# Side-chain swaps in a minibinder for a beta/gamma crystallin

The target is a beta/gamma crystallin from Rhodobacterales, possibly a single domain of the full protein. The site consists of an exposed strand edge and the strands and loops around it.

Target sequence: MTPFQCTTFAAILIATPALAQNDVFYVSGAGDDYTIASNANGYVLTSRYPKARFVEAGADSRVVRGVETFYFGKDCDAFHDLFGNGTWGWANGGFGAEFDGFRLMFPRQELPEGPGLDCRW

Starting binder, 65 residues: MIYHEVLKAFMKDGKLYPLARKQDGRPALIILYDVENPGDAIGAIYTKYFISEKTLEELIRIASQ

Folding the sequences together gives this model.
């Protein structure tokens, strides 16, 4: 049980980014890349790169940074930590979500197979 | 709430300067005063100026150097 023998395996595994080469990206109307996964509750949309936003909210105004994660639910509900509750659905050759003060659109793209696919705006 | 996409930001003399765009497309310069950590600028006093596309492009160029 020698610590120096355990450290070499991590460097080799980290250096093989094969998973990133197989990612499928969906492109929003604003030109931002997302990955989309499905689960029992719906879809999880994760931005490829961190985003930054200035939120104008009176005394609560602030800059928010990080990878943006959107949740599209089986009941056609949508959620985001910053934008709160919204709705999502299929629209004219694509899909998207509407929140109070924010809209996320993916024109001419189809979600992967998953639950809750009958959401229309 | 009103949300702006921050395209670039820089700090100078305890102020944060987001170069931003509203979802309707209008460019803006935002100044947040007395900011120690950019990610923790909650409740910071701010000023917003709508600016031209030319001004936005020039400020992004300068901030990227």
């Amino acid at each position: 049980m020698t610590p120096f023998q355990c450290t070499t395996f991590a460097a080799i595994l980290i250096a093989t980014p094969a998973l990133a080469q197989n990612d499928v990206f969906y492109v929003s109307g604003a030109g931002d890349d997302y990955t989309i996964a499905s689960n029992a509750n719906g879809y999880v949309l994760t931005s490829r790169y961190p985003k930054a936003r200035f939120v104008e909210a009176g005394a609560d105004s602030r800059v928010v940074r990080g990878v943006e994660t959107f949740y599209f639910g089986k009941d056609c509900d949508a959620f985001h930590d910053l934008f709160g509750n919204g709705t999502w659905g299929w629209a004219n050759g694509g899909f998207g979500a509407e929140f109070d003060g924010f809209r996320l659109m993916f024109p001419r793209q189809e979600l992967p197979e998953g639950p809750g696919l009958d959401c229309r705006w | 709430m009103i949300y702006h996409e921050v395209l670039k930001a820089f700090m100078k003399d305890g102020k944060l300067y987001p170069l931003a765009r509203k979802q309707d497309g209008r460019p803006a310069l935002i100044i947040l005063y007395d900011v120690e950590n950019p990610g923790d600028a909650i409740g910071a006093i701010y000023t917003k100026y709508f600016i031209s596309e030319k001004t936005l492009e020039e400020l992004i160029r300068i901030a990227s150097q």

The binder's first strand pairs with that edge, making backbone hydrogen bonds from its Ile2, His4 and Val6 to target Glu56, Phe54 and Ala52, respectively. Every structure and outcome here reflects a computed view of the interface, not a laboratory measurement. All swaps are in the binder, and each mutant is built on and compared with the running best, initially the starting design.

## 1. Ile30→Trp/Gly39→Arg

Q: Suppose we make Ile30→Trp/Gly39→Arg. Is that a predicted upgrade for binding?

A: No, a downgrade, and the starting design stays. Binder Ile30 rests against target Phe54, while binder Gly39 grazes target Arg65. The mutant cannot be placed reliably on the target. Tryptophan may crowd Phe54, or the new arginine may repel Arg65, but the two effects cannot be separated.

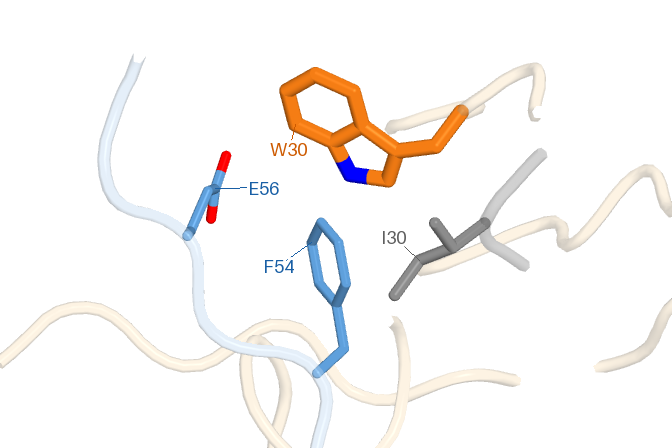
Ile30→Trp overlaid on the earlier design's pose, with the old side chain gray, the new one orange, and target Phe54 and Glu56 blue. Here and below, any dashes link polar atoms that lie close in one sampled model; some don't hold up in repeat predictions, and the text doesn't count them.

## 2. Pro18→Leu

Q: What is Pro18→Leu likely to do to binding?

A: It is predicted to enhance it greatly, and this mutant becomes the running best. Pro18, in the binder's second strand, only brushes target Val63, whereas leucine packs against target Phe54. The longer hydrophobic side chain probably helps bury that ring, and leucine may also suit a strand better than proline does.

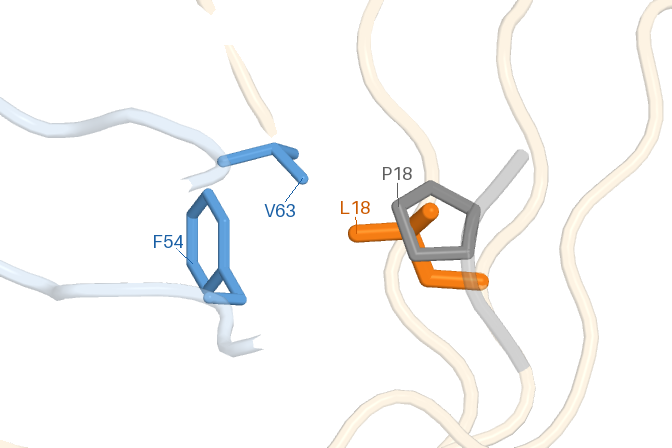
Pro18→Leu beside target Phe54 and Val63.

## 3. Val6→Trp/Ala9→Gln

Q: Should Val6→Trp/Ala9→Gln be considered a predicted gain-of-binding mutant?

A: No, it loses heavily in predicted binding and is dropped. Binder Val6 pairs with the backbone of target Ala52 and nestles against target Arg53 and Phe54. Ala9, farther along the same binder strand, has no consistent contact. No dependable complex emerges for the mutant. Tryptophan is plausibly too bulky for the valine's place, though neither swap is tested alone.

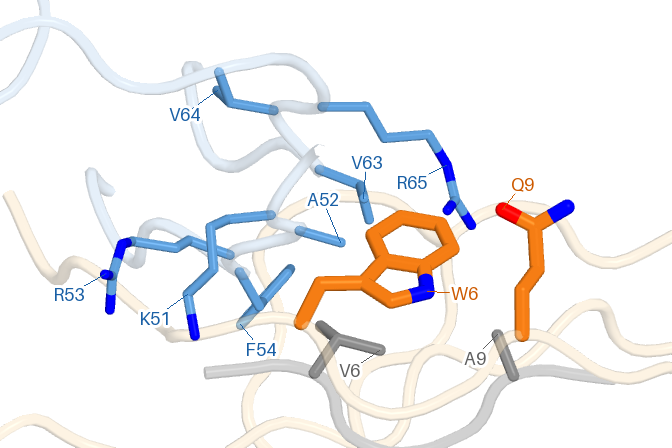
Val6→Trp/Ala9→Gln overlaid on the earlier design's pose, near target Ala52, Arg53, Phe54 and Arg65.

## 4. Leu18→Phe

Q: Is modelled binding lower or higher after Leu18→Phe?

A: Lower, so leucine stays. Phenylalanine keeps the contact with target Phe54 and adds target Val63. Elsewhere, however, binder Tyr3, Val6 and Gln23 lose their packing against target Gly101, Phe54 and Phe102, respectively. The larger ring seems to fit locally at the cost of unsettling the wider interface.

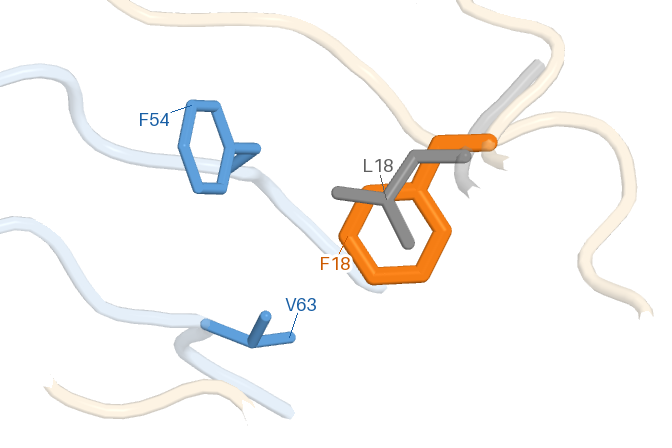
Leu18→Phe with target Phe54 and Val63.

## 5. His4→Asp

Q: Where does His4→Asp stand relative to the running best in computed binding?

A: Far behind, and it is discarded. Binder His4 lies in the middle of the paired strand, bonded to the backbone of target Phe54 and lying against both that residue and target Glu56. The mutant has no trustworthy placement. Aspartate probably covers Phe54 poorly and brings a negative charge too near Glu56.

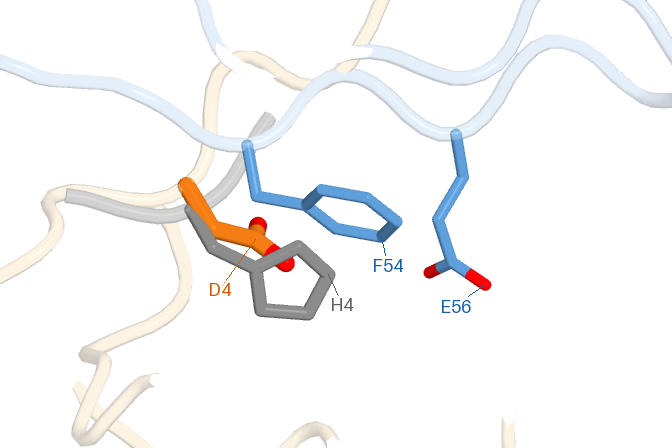
His4→Asp overlaid on the earlier design's pose, with target Phe54 and Glu56.

## 6. Ile42→Asp

Q: In which direction does Ile42→Asp push predicted binding?

A: Nowhere much, and the running best is unchanged. Ile42, in a binder loop, skims target Ser61 and Arg62. Aspartate settles against Arg62 without forming a salt bridge. The backbone of binder Pro38 gains a hydrogen bond to target Arg65, but binder Val6 and Gln23 lose contacts with target Phe54 and Arg103, respectively. These changes may cancel.

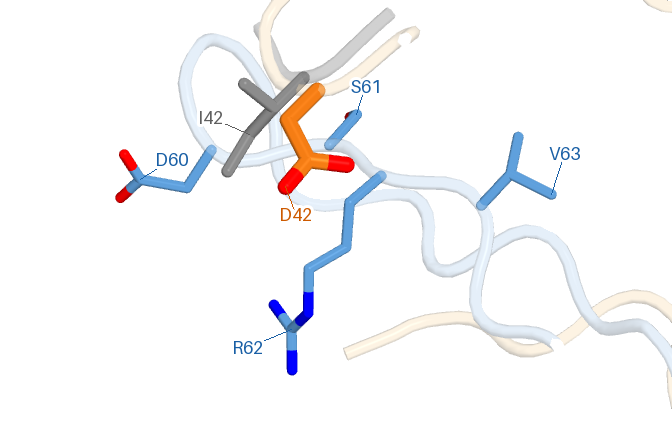
Ile42→Asp near target Asp60, Ser61, Arg62 and Val63.

## 7. Leu18→Ala

Q: Suppose the swap is Leu18→Ala. Is that an upgrade for modelled binding?

A: No, a large downgrade, and leucine is kept. Binder Leu18 lies against target Phe54, while alanine makes no lasting contact with the target. Since alanine also frees the backbone from proline's constraints, leucine's advantage probably comes mainly from its hydrophobic reach.

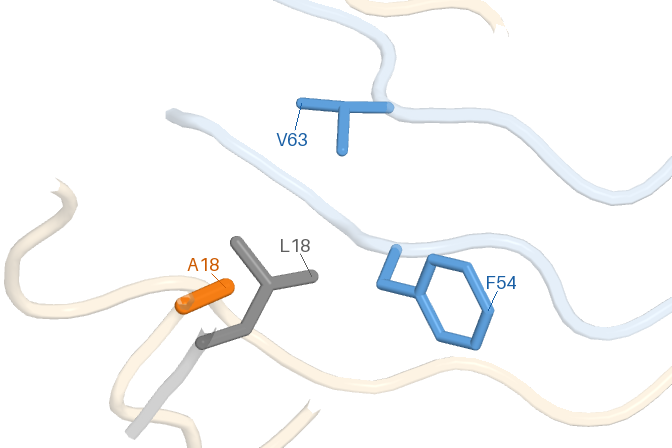
Leu18→Ala alongside target Phe54 and Val63.

## 8. Tyr3→Met

Q: What is Tyr3→Met likely to do to binding?

A: It is expected to diminish it, so tyrosine remains. From the binder's first strand, Tyr3 covers target Val55, Leu82, Phe83 and Gly101. Methionine keeps all but Gly101. That lost contact need not be the cause, since a flexible, unbranched chain may simply sit less firmly on this hydrophobic patch.

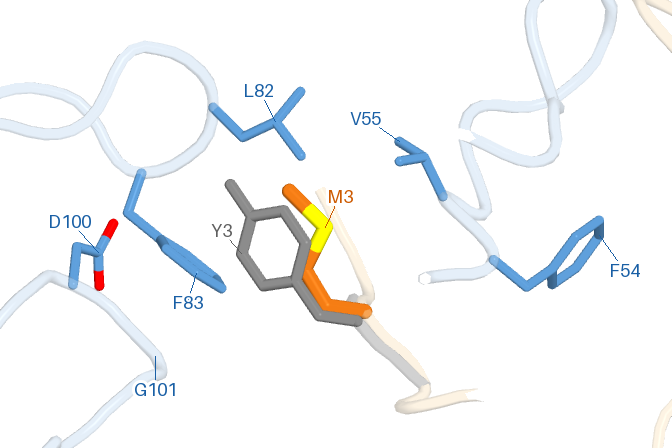
Tyr3→Met among target Val55, Leu82, Phe83 and Gly101.

## 9. Ile2→Val

Q: Should Ile2→Val count as a gain in computed binding?

A: No, it is neutral and is not carried forward. Either residue at this end of the binder's first strand leans on target Glu56 and hydrogen-bonds to it, backbone to backbone. Both are beta-branched and favor strands, so isoleucine's extra carbon apparently adds little.

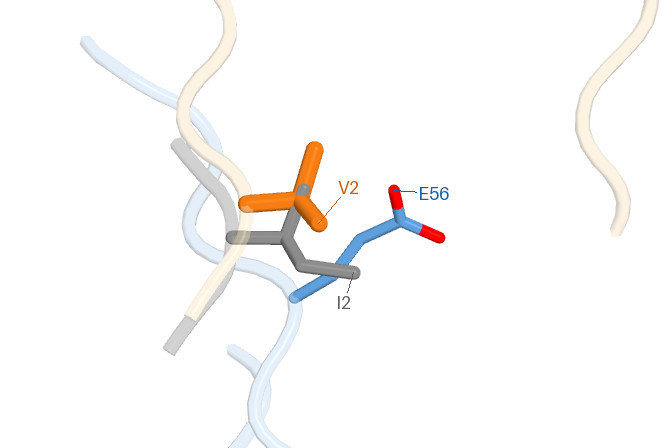
Ile2→Val next to target Glu56.

## 10. Glu5→His

Q: Is predicted binding lower or higher after Glu5→His?

A: Lower, and glutamate stays. Binder Glu5, in the paired strand, forms a salt bridge with target Lys51, although it also lies near the negative target Asp32. Histidine makes only glancing contact with these and with target Ala52 and Arg53. The salt bridge appears to be worth more than relief from the nearby like charge.

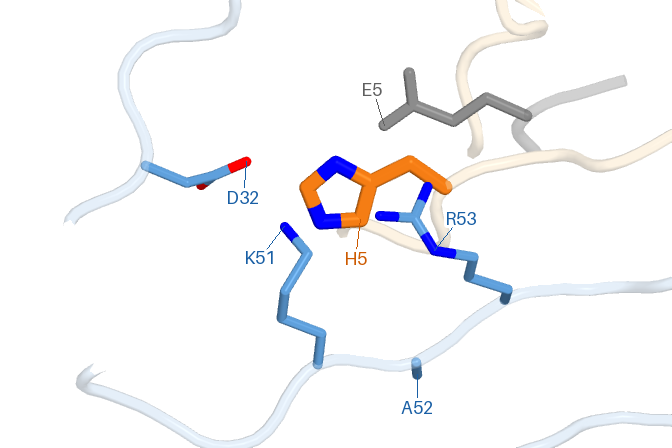
Glu5→His with target Asp32, Lys51, Ala52 and Arg53.

## 11. Leu32→Arg/Lys48→Glu

Q: Where does Leu32→Arg/Lys48→Glu stand against the running best in modelled binding?

A: Far behind, so neither swap is kept. Leu32, in the binder's third strand, touches target Phe54, and Lys48, in its fourth, forms a salt bridge with target Glu56. How the mutant would sit is uncertain. A charge in the hydrophobic cluster could be responsible, as could an acid facing Glu56, or both.

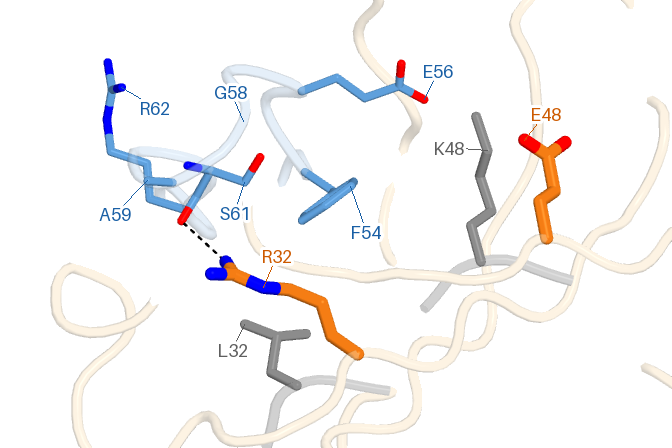
Leu32→Arg/Lys48→Glu near target Phe54, Glu56, Ser61 and Arg62.

## 12. His4→Tyr

Q: In which direction does His4→Tyr push computed binding?

A: Upward, and Tyr4 joins Leu18 in the running best. Tyrosine preserves histidine's backbone bond to target Phe54 and its packing against target Phe54 and Glu56. It also hydrogen-bonds to Glu56. The gain probably comes from a ring that still covers the surface while its hydroxyl reaches a polar partner.

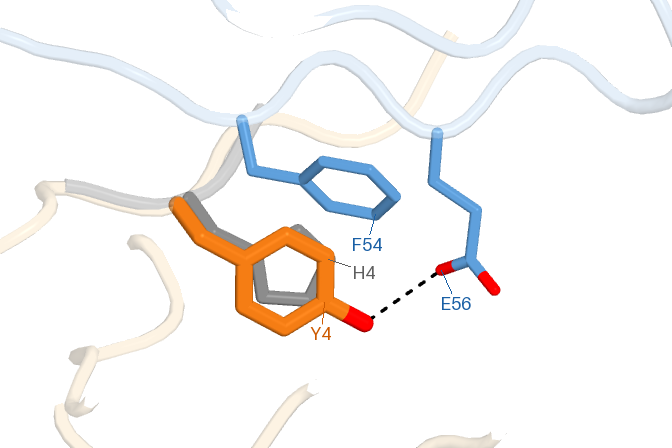
His4→Tyr beside target Phe54 and Glu56.

## 13. Ile42→Val

Q: Suppose we introduce Ile42→Val. Is an upgrade in binding expected?

A: No, more of a wash, and isoleucine stays. In the current running best, binder Ile42 rests on target Arg62, and valine does the same. Together with the aspartate mutant, this suggests a loop position that is fairly tolerant of changes in size and charge.

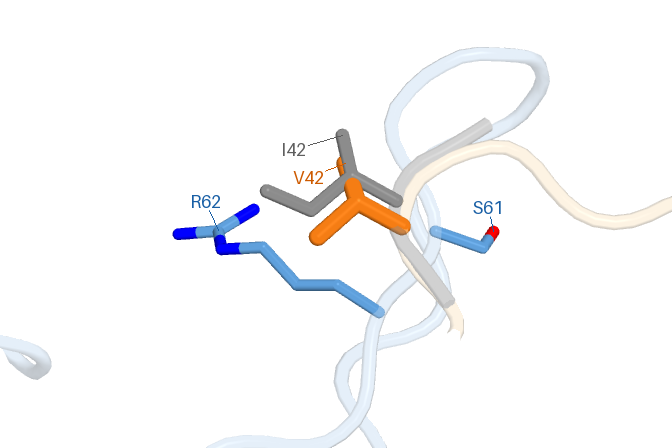
Ile42→Val with target Ser61 and Arg62.

## 14. Ala9→Asp/Gly39→Glu

Q: What is Ala9→Asp/Gly39→Glu likely to do to binding?

A: It is predicted to enhance it, and both swaps enter the running best. Beforehand, binder Ala9 has no stable partner and binder Gly39, in a loop, scarcely reaches target Arg65. Both new acids form salt bridges with that arginine. Binder Leu18 also picks up target Val63, while binder Gln23 loses its hydrogen bond to the backbone of target Arg103. Charge pairing probably explains the gain, but neither swap can take the credit alone.

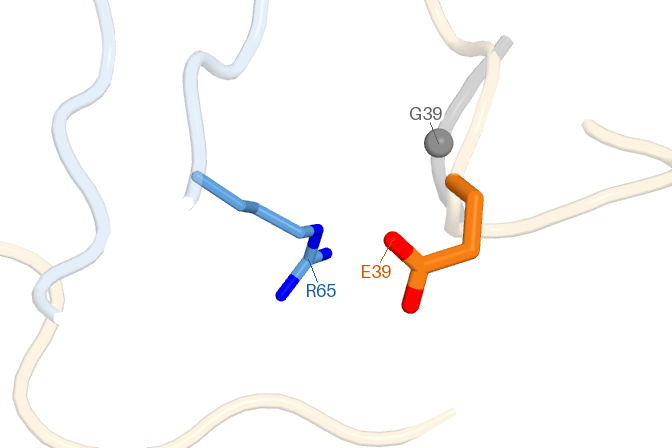
Gly39→Glu next to target Arg65.

## 15. Glu5→Met/Asp9→Glu

Q: Should Glu5→Met/Asp9→Glu be considered a gain-of-binding mutant in the predictions?

A: No, it loses predicted binding and is set aside. At binder position 5, methionine trades the salt bridge with target Lys51 for contact with target Ala30. At position 9, glutamate keeps the bridge to target Arg65. Binder Leu18 also slips off target Val63. Losing the Lys51 pairing is the likeliest cause, in line with Glu5→His, although the longer acid may contribute.

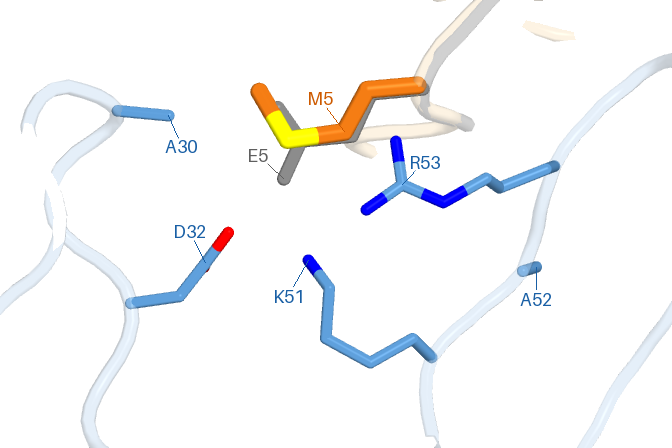
Glu5→Met among target Ala30, Asp32, Lys51 and Arg53.

## 16. Tyr3→Ile

Q: Is computed binding lower or higher after Tyr3→Ile?

A: Neither; it is essentially the same, and tyrosine is retained. Isoleucine holds on to target Leu82 and Phe83, gives up Val55 and Gly101, and adds Arg53. Binder Met1 gains target Leu82, and binder Gln23 exchanges packing against target Phe102 for a hydrogen bond to the backbone of target Gly101. Reaching Gly101 from position 3 thus seems dispensable, and a branched, strand-favoring residue may fit better than methionine.

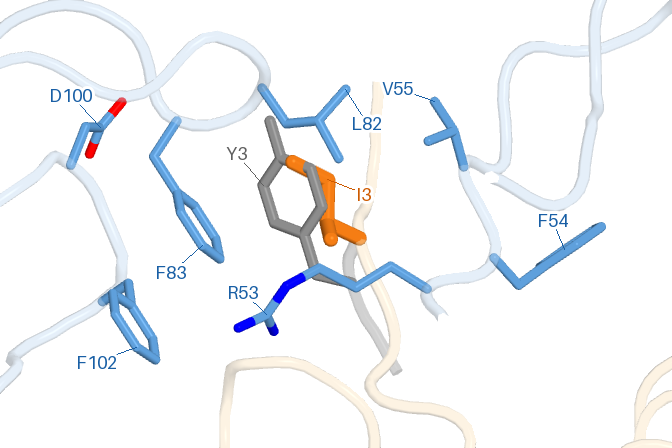
Tyr3→Ile with target Arg53, Val55, Leu82 and Phe83.

## 17. Met1→Arg/Ala41→Gln

Q: Where does Met1→Arg/Ala41→Gln stand relative to the running best in predicted binding?

A: Level with it, so neither swap is adopted. At the binder's tip, arginine keeps methionine's contact with target Val55 and bonds to the backbone of target Leu82, but approaches the positive target Arg62. Binder loop residue Ala41 only grazes target Ser61 and Arg62, whereas glutamine touches target Val63 and bonds to its backbone. Binder Gln23 regains its bond to target Arg103. Repulsion, or the cost of shedding water, may offset these new hydrogen bonds.

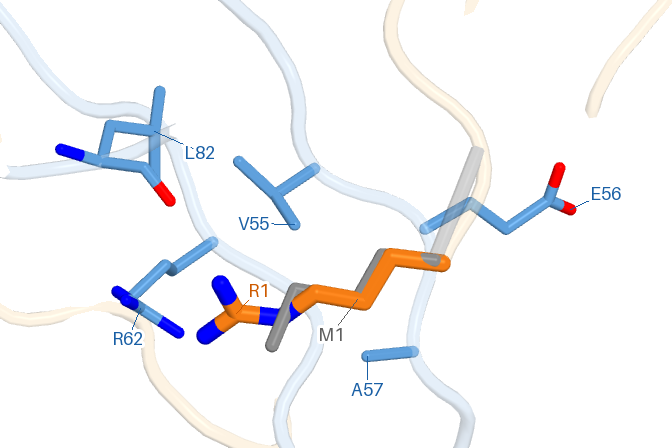
Met1→Arg near target Val55, Arg62 and Leu82.

## 18. Glu39→Tyr

Q: In which direction does Glu39→Tyr push modelled binding?

A: Nowhere; it stays about put, and glutamate remains. The binder loop exchanges a salt bridge with target Arg65 for packing against it. Aromatic rings can lie favorably along arginine, which may compensate. Alternatively, binder Asp9 may already supply most of the useful charge pairing.

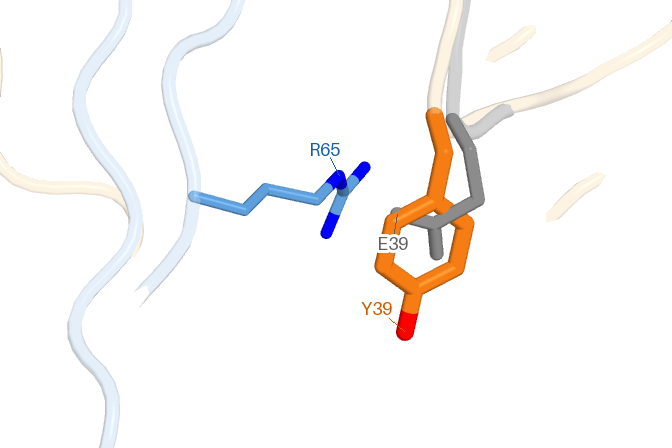
Glu39→Tyr beside target Arg65.

## 19. Tyr46→Val

Q: Suppose we make Tyr46→Val. Does that upgrade predicted binding?

A: No, it is a wash, and the running best stands. Tyr46, in the binder's fourth strand, contacts target Phe54, Glu56 and Ser61 and hydrogen-bonds to Glu56. Valine keeps only Phe54, and the backbone bond between binder Gly43 and target Ser61 also disappears. The contacts do not readily explain why this costs so little, though covering Phe54 may be the position's main job.

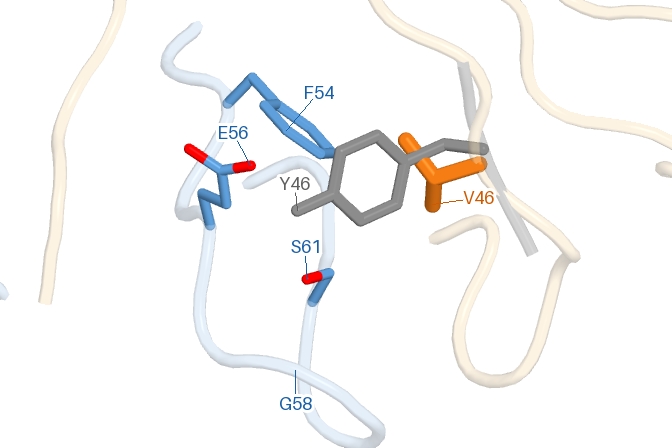
Tyr46→Val with target Phe54, Glu56, Gly58 and Ser61.

## The resulting design

The overall best is mutant 14, which carries Pro18→Leu, His4→Tyr and Ala9→Asp/Gly39→Glu. It is predicted to bind far better than the starting design, and its interface is modelled with confidence.

Final sequence: MIYYEVLKDFMKDGKLYLLARKQDGRPALIILYDVENPEDAIGAIYTKYFISEKTLEELIRIASQ

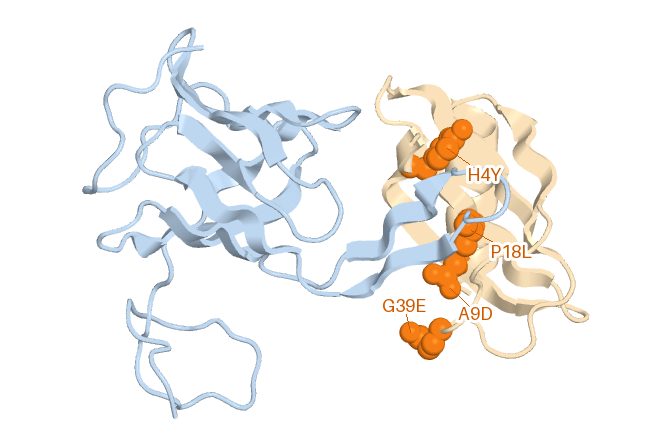
The whole final complex, with the target pale blue, the binder pale orange and the side chains that differ from the start shown as orange spheres.

## What this target wants from a binder

The predictions favor a strand paired with the target's edge through binder positions 2, 4 and 6, backed by a hydrophobic cluster around target Phe54. Binder Tyr4, Val6, Leu18, Ile30, Leu32 and Tyr46 form that cluster. Among the residues tried, position 18 does best with leucine, which seems long enough to reach without crowding. Position 4 does best with tyrosine, an aromatic that also hydrogen-bonds to target Glu56. On the strand's other face, tyrosine or isoleucine at position 3 suits target Leu82 and Phe83.

Around this core, the predictions favor complementary charges: binder Glu5 facing target Lys51, binder Lys48 facing target Glu56, and acids at binder positions 9 and 39 facing target Arg65. The evidence for positions 9 and 48 comes only from paired swaps, and tyrosine serves about as well at 39 when Asp9 is present. Binder positions 1, 2, 41, 42 and 46 tolerate the swaps tried.

In the binder, the predictions argue against proline, alanine or phenylalanine at 18, aspartate at 4, methionine at 3 and loss of the acid at 5. Less directly, because those swaps come in pairs, they also warn against tryptophan or a charged residue in the cluster around target Phe54, and against like charges facing target Glu56 or Arg65.